# A helical minibinder against an organic hydroperoxide resistance regulator

The binder covered a mostly helical surface, mixing nonpolar and charged side chains, on the organic hydroperoxide resistance transcriptional regulator from Rhodobacterales. Two helices of the 85-residue minibinder lay against it. The structures and effects described here were all computed, by assessing predicted complexes at their interface, and none was measured.

Target sequence: MTQSPNKPISHAPAKGQQNQPAIPPDGPEISDLLCFAIYSANHALTRLYRPLLAPLGLTYPQYLVLISLRHNPGQTIKALGQQLDLETNTLTPLLKRMEEAELLRRVPNPQDDRSRLLELTETGAERAAKAGEITACIVEGMGGDLEELLDLRDRVNALRSRMGAT

Starting binder: MKELIEEIKKELDEYLDEQVKPFEKKEKEAKEYLEELKKQGIDPEEYEKIKEKTEYELDEAFQDLWFISADVGRIKKKLDEIAKQ

Here is the predicted structure of the unmutated complex.
């Protein structure tokens, strides 16, 4: 079929779905899709911060671990996993590599000898501080100011919550 | 019952372990590959280009594992809620 009709879709959404926008007659363009906008923004953000993390020898998950331990020292592995949405057995190889790189250590928990606490080493604390400086570089790379980025973060988080994220 | 719930949680942990192992192997192989290139005396600029590509591929593989881990965690939370009844 070499042509499409110019008429809109023959029926609006069911009456129980009042206030929903109508689908364009030819269907959405890719630029109309929010899902693609989020997908593309994630890739653009990754390209932005990867060269900033690489000189520090950090992957993005390792960066997040350092940020978490800087703000919440002495966490259990389970607590860190809850913050990052990772099960312990997924988190373990990440932590092993960071321990081998002398960025953190696992120490006995005096409150519960069945669990371990995570502490930054001196090297890890220095690396975490340098990683904190990356935020300023990211803000400049986006061309916005911090208030705009925080507002966008809040709106994205609100969207995630409406989609039933844990 | 509660025994069945714990058995299902164990099976979920075993499933996730099966997903973690290929990633650990890929990580080890990437490290060995980069060390081999350094021993061969490859041009430093070329080495850094290859290292960045290799680390990017590992990052993508870990992100895939991250989604699986999050799903397992969500299911285990639901099982815990059921076990309270």
């Amino acid at each position: 079929m070499t042509q499409s009709p110019n008429k809109p879709i023959s029926h609006a959404p069911a009456k129980g779905q009042q206030n929903q926008p109508a689908i364009p007659p030819d269907g959405p363009e890719i630029s109309d899709l929010l899902c693609f906008a989020i997908y593309s923004a994630n890739h653009a953000l990754t390209r932005l911060y990867r060269p900033l993390l690489a000189p520090l020898g950090l992957t993005y998950p390792q960066y997040l671990v350092l940020i978490s331990l800087r703000h919440n020292p002495g966490q259990t592995i389970k607590a860190l996993g809850q913050q990052l949405d990772l099960e312990t057995n997924t988190l373990t190889p990440l932590l092993k590599r960071m321990e081998e790189a002398e960025l953190l250590r696992r120490v006995p928990n005096p409150q519960d000898d069945r669990s371990r606490l995570l502490e930054l080493t001196e090297t890890g604390a220095e690396r975490a501080a340098k990683a904190g400086e990356i935020t300023a570089c990211i803000v400049e790379g986006m061309g916005g100011d911090l208030e705009e980025l925080l507002d966008l973060r809040d709106r994205v988080n609100a969207l995630r919550s409406r989609m039933g994220a844990t | 019952m509660k025994e069945l719930i714990e058995e299902i949680k164990k099976e979920l942990d075993e499933y996730l372990d099966e997903q973690v192992k290929p990633f650990e192997k890929k990580e080890k192989e990437a490290k060995e590959y980069l060390e081999e290139l350094k021993k061969q005396g490859i041009d430093p600029e070329e080495y850094e280009k290859i290292k960045e590509k290799t680390e990017y591929e590992l990052d993508e593989a870990f992100q895939d594992l991250w989604f699986i881990s999050a799903d397992v965690g969500r299911i285990k939370k639901k099982l815990d809620e059921i076990a309270k009844q």

Helix 1 of the binder ran past target Asn89, Pro93 and Arg97, while helix 2 covered target Pro61, Leu86 and Thr90. Each step mutated the best binder so far, called the template, and was compared with it.

## Step 1: p.Leu16Phe

The p.Leu16Phe variant was predicted to be a much weaker binder than the template. Leu16, on helix 1, had rested against target Glu87 and Asn89, and with phenylalanine there the binder could not be placed reliably. A rigid ring was probably too bulky for that spot.

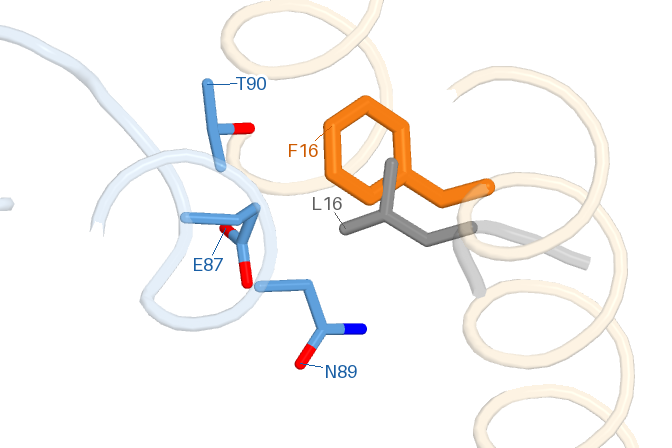
The p.Leu16Phe site with target Glu87, Asn89 and Thr90, showing the old side chain in gray, the new in orange and target residues in blue. Each close-up shows one of several predicted models, with close polar atoms joined by dashes; the text counts only contacts that most of the models share.

## Step 2: p.Gly73Phe

Predicted binding dropped with p.Gly73Phe. Gly73, on helix 2, had only grazed target Glu87, and the variant's position on the target was uncertain. The apparent gap over the glycine may have been too shallow for a ring.

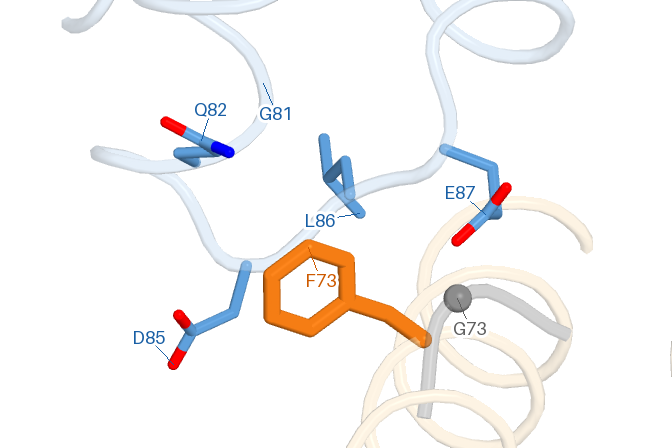
The p.Gly73Phe site with target Asp85, Leu86 and Glu87.

## Step 3: p.Glu27Met

In the model, p.Glu27Met left binding about as it was. Glu27, on helix 1, had formed a salt bridge with target Arg97, whereas methionine lay against target Arg97 and Pro93. Either nonpolar contact compensated, or the bridge had been worth little.

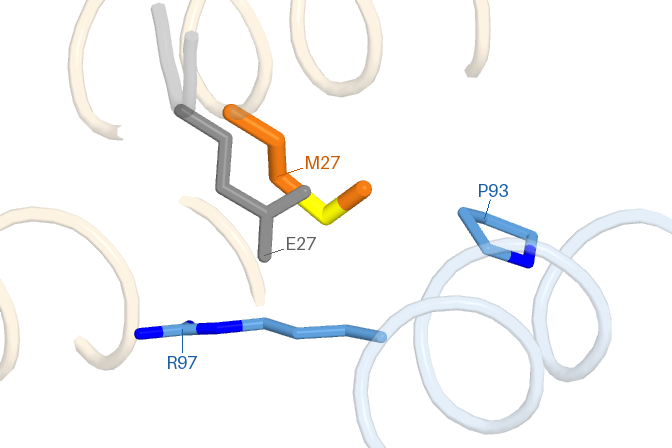
The p.Glu27Met site with target Pro93 and Arg97.

## Step 4: p.Glu24Arg

The p.Glu24Arg mutation was expected to leave the binder less able to bind. Glu24, on helix 1, had leaned on target Pro93, and the variant gave no dependable complex. A longer, positive side chain may have been unwelcome near target Arg97.

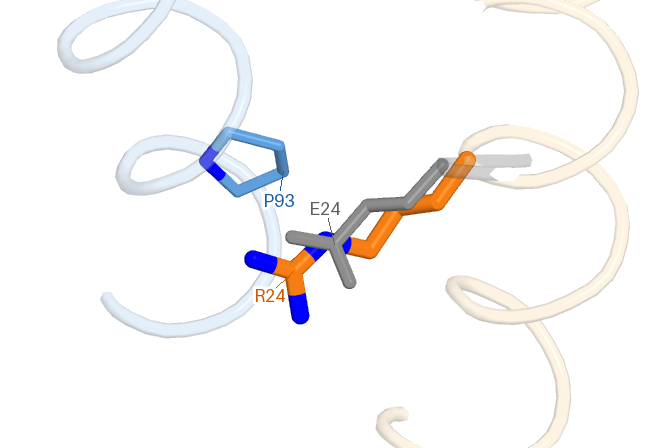
The p.Glu24Arg site with target Pro93.

## Step 5: p.Ser69Tyr

The p.Ser69Tyr mutation was predicted to be severely detrimental to binding. Ser69, on helix 2, had nestled against target Leu86 and Thr90, hydrogen bonding to Thr90 and the backbone of target Glu87. No convincing binding mode remained, presumably because tyrosine could neither fit there nor position its hydroxyl as serine had.

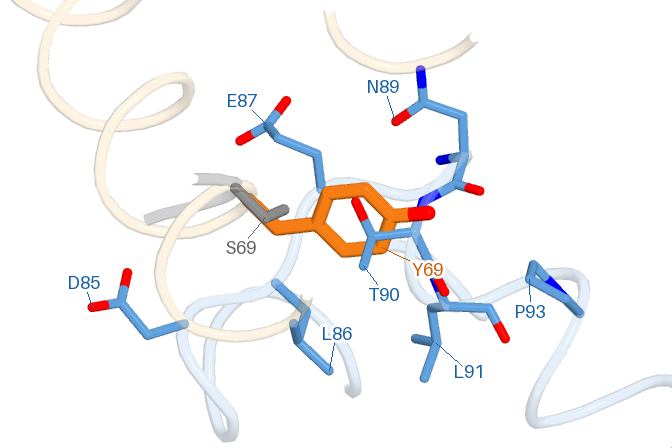
The p.Ser69Tyr variant overlaid on the template's pose, with target Leu86, Glu87 and Thr90.

## Step 6: p.Arg74Lys

The p.Arg74Lys variant was hardly different from the template in predicted binding. Arg74, on helix 2, had touched Thr166, the target's last residue. Lysine kept the charge but made no lasting contact, suggesting that this touch mattered little.

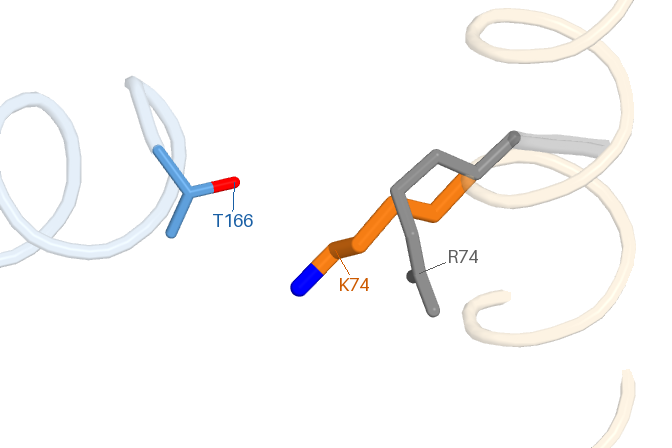
The p.Arg74Lys site with target Thr166.

## Step 7: p.Arg74His

With p.Arg74His, computed binding stayed level. The shorter, largely neutral histidine gave up target Thr166 and merely brushed target Gly164. Apparently neither reach nor charge was needed at this position.

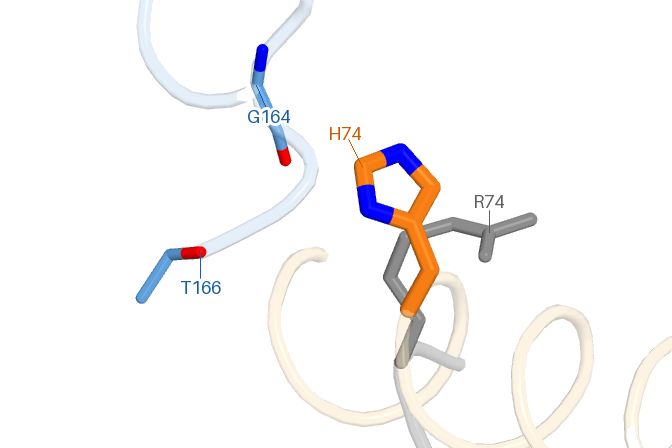
The p.Arg74His site with target Gly164 and Thr166.

## Step 8: p.Tyr56His

The p.Tyr56His mutation essentially left modelled binding unchanged. Tyr56, on helix 2, had lain against target Arg50; histidine kept that contact and added a hydrogen bond. An exposed hydrogen bond competes with water, which may be why it brought no advantage.

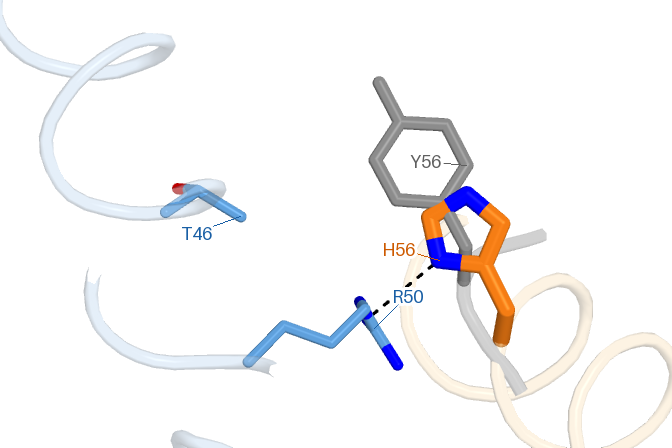
The p.Tyr56His site with target Thr46 and Arg50.

## Step 9: p.Asp17Asn, p.Asp59His, p.Val72Leu and p.Lys77Tyr

Together, p.Asp17Asn, p.Asp59His, p.Val72Leu and p.Lys77Tyr were expected to leave the binder far less able to bind. On helix 1, Asp17 had hydrogen bonded to target Asn89. On helix 2, Asp59 had skimmed target Arg50 and Thr59 through Pro61, Val72 had met target Glu87, and Lys77 had lacked a steady partner. The variant had no trustworthy placement, and the blame could not be assigned to any one mutation.

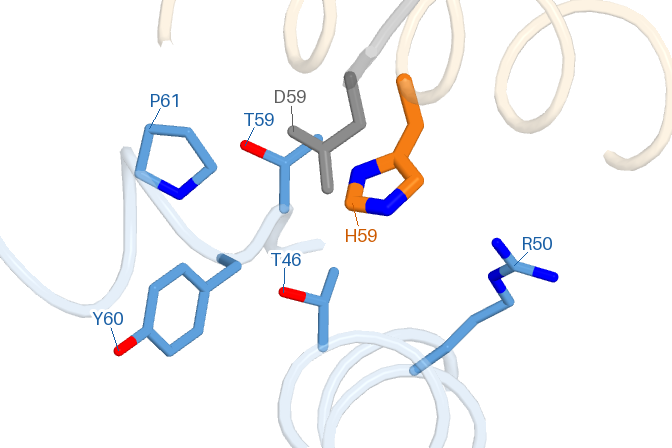
The p.Asp59His site with target Arg50, Thr59, Tyr60 and Pro61.

## Step 10: p.Glu27Arg

The p.Glu27Arg mutation was predicted to be neutral for binding. It replaced the salt bridge to target Arg97 with a contact between like charges. However, binder Glu24 took over the bridge and binder Gln63 gained a hydrogen bond to target Asn42, perhaps offsetting the repulsion. The starting binder remained the template.

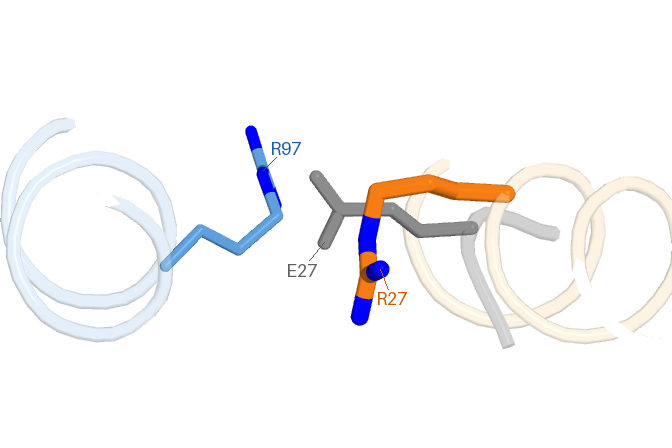
The p.Glu27Arg site with target Arg97.

## Step 11: p.Lys31Asp

The p.Lys31Asp variant was a stronger predicted binder than the template. Lys31, a turn beyond Glu27 on helix 1, had made no stable contact, whereas aspartate formed a salt bridge with target Arg97. The reversal plausibly turned a mild repulsion into an attraction. This variant became the template.

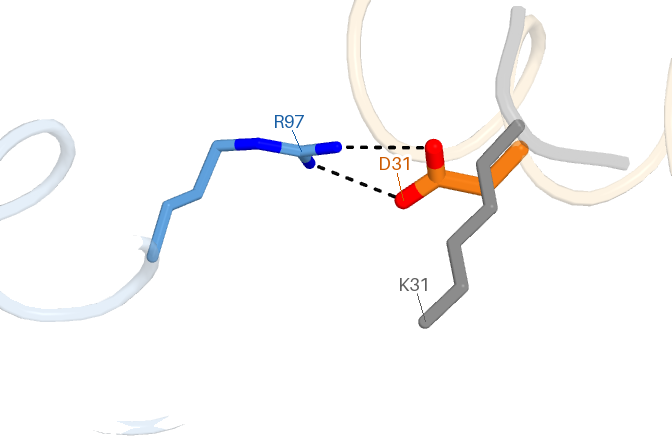
The p.Lys31Asp site with target Arg97.

## Step 12: p.Phe23Tyr, p.Glu52Gln, p.Asp59Glu and p.Lys77Arg

Given p.Phe23Tyr, p.Glu52Gln, p.Asp59Glu and p.Lys77Arg, computed binding rose. Binder positions 23, 52 and 77 had lacked steady partners. Now Tyr23 on helix 1 lay on target Pro93, while on helix 2 Gln52 grazed target Ala54 and Arg77 formed a salt bridge with target Asp85.

Binder Asp59 had already paired with target Arg50 in this template. The longer glutamate kept that bridge, reached target Thr59 and Pro61, and hydrogen bonded to the backbone of target Tyr60. Binder Trp66 lost touch with target Leu64. All four mutations were carried forward, their individual contributions unresolved.

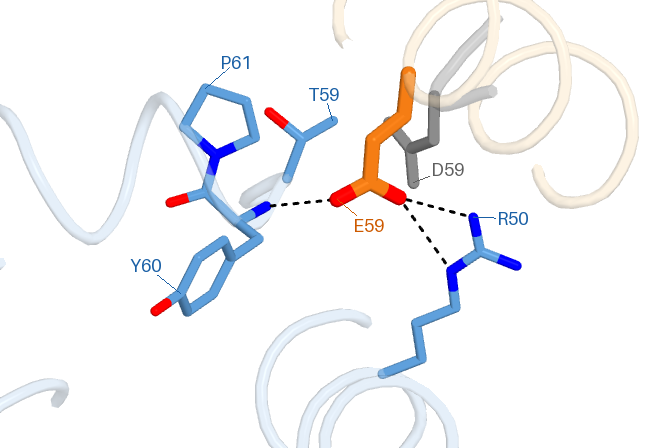
The p.Asp59Glu site with target Arg50, Thr59, Tyr60 and Pro61.

## Step 13: p.Arg77Trp

The p.Arg77Trp mutation reduced modelled binding. The salt bridge to target Asp85 disappeared, and tryptophan settled against target Thr166, as did binder Arg74. Even with binder Trp66 regaining target Leu64, the new packing seemed a poor exchange for the charge pair, and Arg77 stayed.

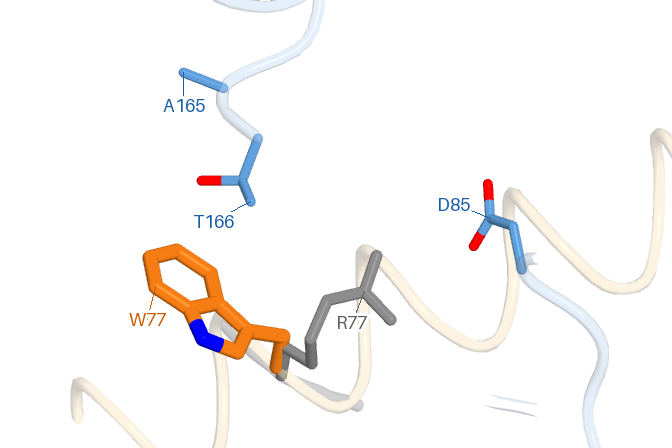
The p.Arg77Trp site with target Asp85, Ala165 and Thr166.

## Step 14: p.Glu27Ala

The p.Glu27Ala mutation was expected to leave the binder better able to bind. Alanine gave up the salt bridge and scarcely reached target Arg97. Binder Trp66 recovered target Leu64, although binder Asp31 came near the like-charged target Glu100.

Methionine and arginine had already suggested that Glu27 was dispensable. With Asp31 now serving target Arg97, removing a neighbouring acid may have eased crowding of negative charge, and alanine also suits a helix. The mutation was kept.

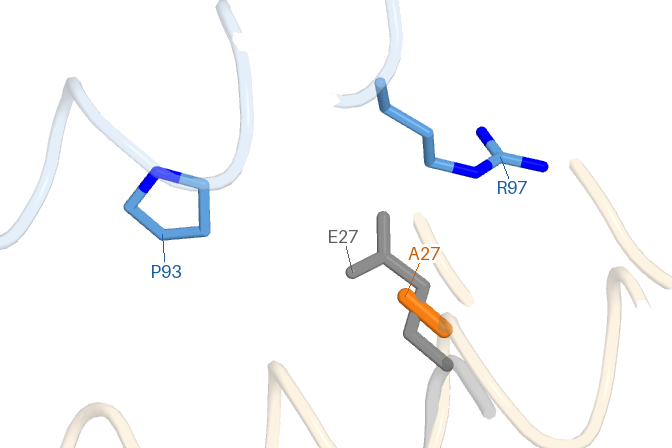
The p.Glu27Ala site with target Pro93 and Arg97.

## Step 15: p.Phe67Pro

The p.Phe67Pro mutation was predicted to be beneficial for binding, and it joined the template. Neither residue at this helix 2 position made steady contact with the target, but binder Val20 gained target Thr90 and binder Ser69 packed against target Leu86. Proline usually bends or destabilizes a helix, so a small shift may have improved the seating. The contacts did not establish a cause.

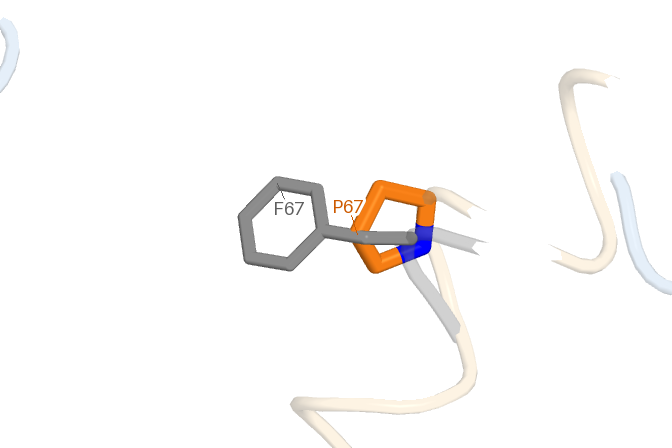
The p.Phe67Pro site, with no target residue near enough to be drawn.

## Step 16: p.Ser69Phe

The p.Ser69Phe variant was a far weaker binder than the template in the prediction, and it could not be positioned with confidence. Phenylalanine had no hydroxyl to replace serine's hydrogen bonds to target Thr90 and the Glu87 backbone. As with tyrosine, the ring probably demanded room that was not there.

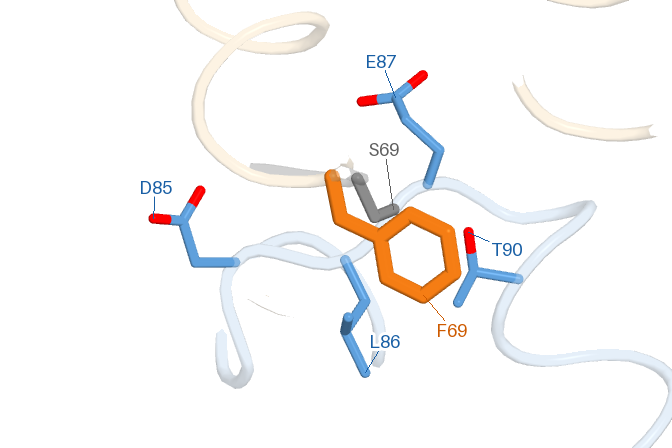
The p.Ser69Phe variant overlaid on the template's pose, with target Leu86, Glu87 and Thr90.

## Step 17: p.Tyr23Leu, p.Phe62Tyr, p.Trp66Tyr and p.Ser69Leu

With p.Tyr23Leu, p.Phe62Tyr, p.Trp66Tyr and p.Ser69Leu, predicted binding fell steeply, and no credible complex emerged. Binder Tyr23 had covered target Pro93. On helix 2, Phe62 had packed against target Pro61, Leu86, Thr90 and Leu94, while Trp66 had met target Pro61, Leu64, Leu84 and Leu86 and hydrogen bonded to the Leu84 backbone. Enlarging binder Ser69 was a plausible culprit, given the aromatic replacements, but this step did not isolate it.

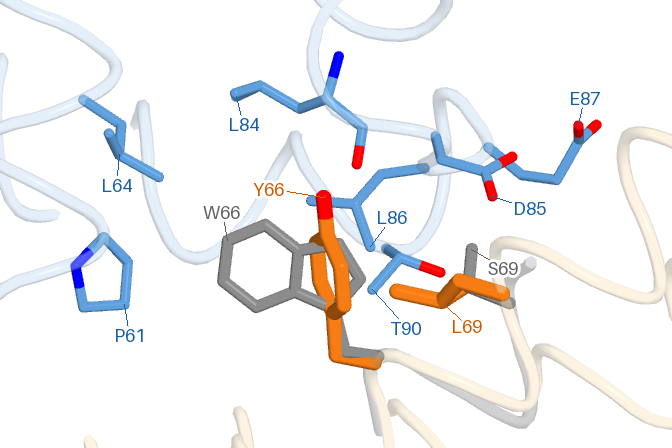
The p.Trp66Tyr and p.Ser69Leu sites overlaid on the template's pose, with target Pro61, Leu64, Leu84, Leu86 and Thr90.

## Step 18: p.Phe62Leu

The p.Phe62Leu mutation sharply reduced computed binding. Leucine still touched target Pro61 and Leu94 but lost Leu86 and Thr90, and binder Trp66 slipped off target Leu64. A new contact between binder Leu58 and target Arg97 did not compensate. The patch seemed to need the ring's breadth as well as its hydrophobicity.

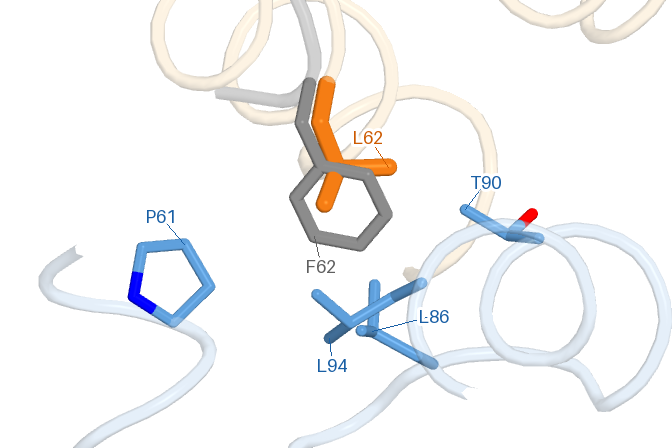
The p.Phe62Leu site with target Pro61, Leu86, Thr90 and Leu94.

## The resulting binder

The best design was the template from step 15, carrying p.Phe23Tyr, p.Glu27Ala, p.Lys31Asp, p.Glu52Gln, p.Asp59Glu, p.Phe67Pro and p.Lys77Arg. Its interface was confidently modelled, and it was predicted to bind far better than the starting design.

Final binder: MKELIEEIKKELDEYLDEQVKPYEKKAKEADEYLEELKKQGIDPEEYEKIKQKTEYELEEAFQDLWPISADVGRIKRKLDEIAKQ

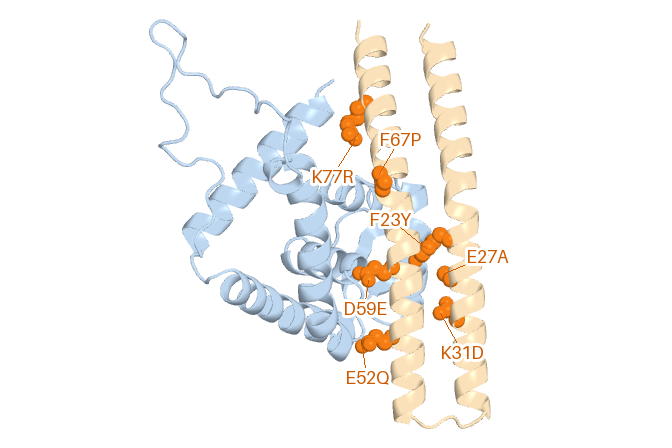
The final complex, with the target in pale blue, the binder in pale orange and side chains that differ from the start as orange spheres.

## What this target wants from a binder

The predictions favored an aromatic core on the patch around target Pro61, Leu64 and Leu86, supplied by binder Phe62 and Trp66, although Trp66 was never mutated alone. Beside it they favored small residues: Ser69, hydrogen bonding to target Thr90 and the Glu87 backbone, and Gly73. On helix 1, leucine suited position 16, and Val20, Tyr23 and Glu24 covered target Pro93.

Around that core, the preferred designs offered complementary charges. Binder Asp31 and Glu55 paired with target Arg97, binder Glu59 and Glu60 with target Arg50, binder Lys76 with target Glu87, and binder Arg77 with target Asp85. Alanine was favored at binder position 27 once Asp31 was present, and positions 56 and 74 tolerated the replacements tried. The predicted gain from Pro67 was too poorly explained to generalize.

On the binder, the predictions argued against aromatic rings at positions 16, 69 and 73, arginine at 24, tryptophan in place of Arg77, and trimming Phe62 to leucine.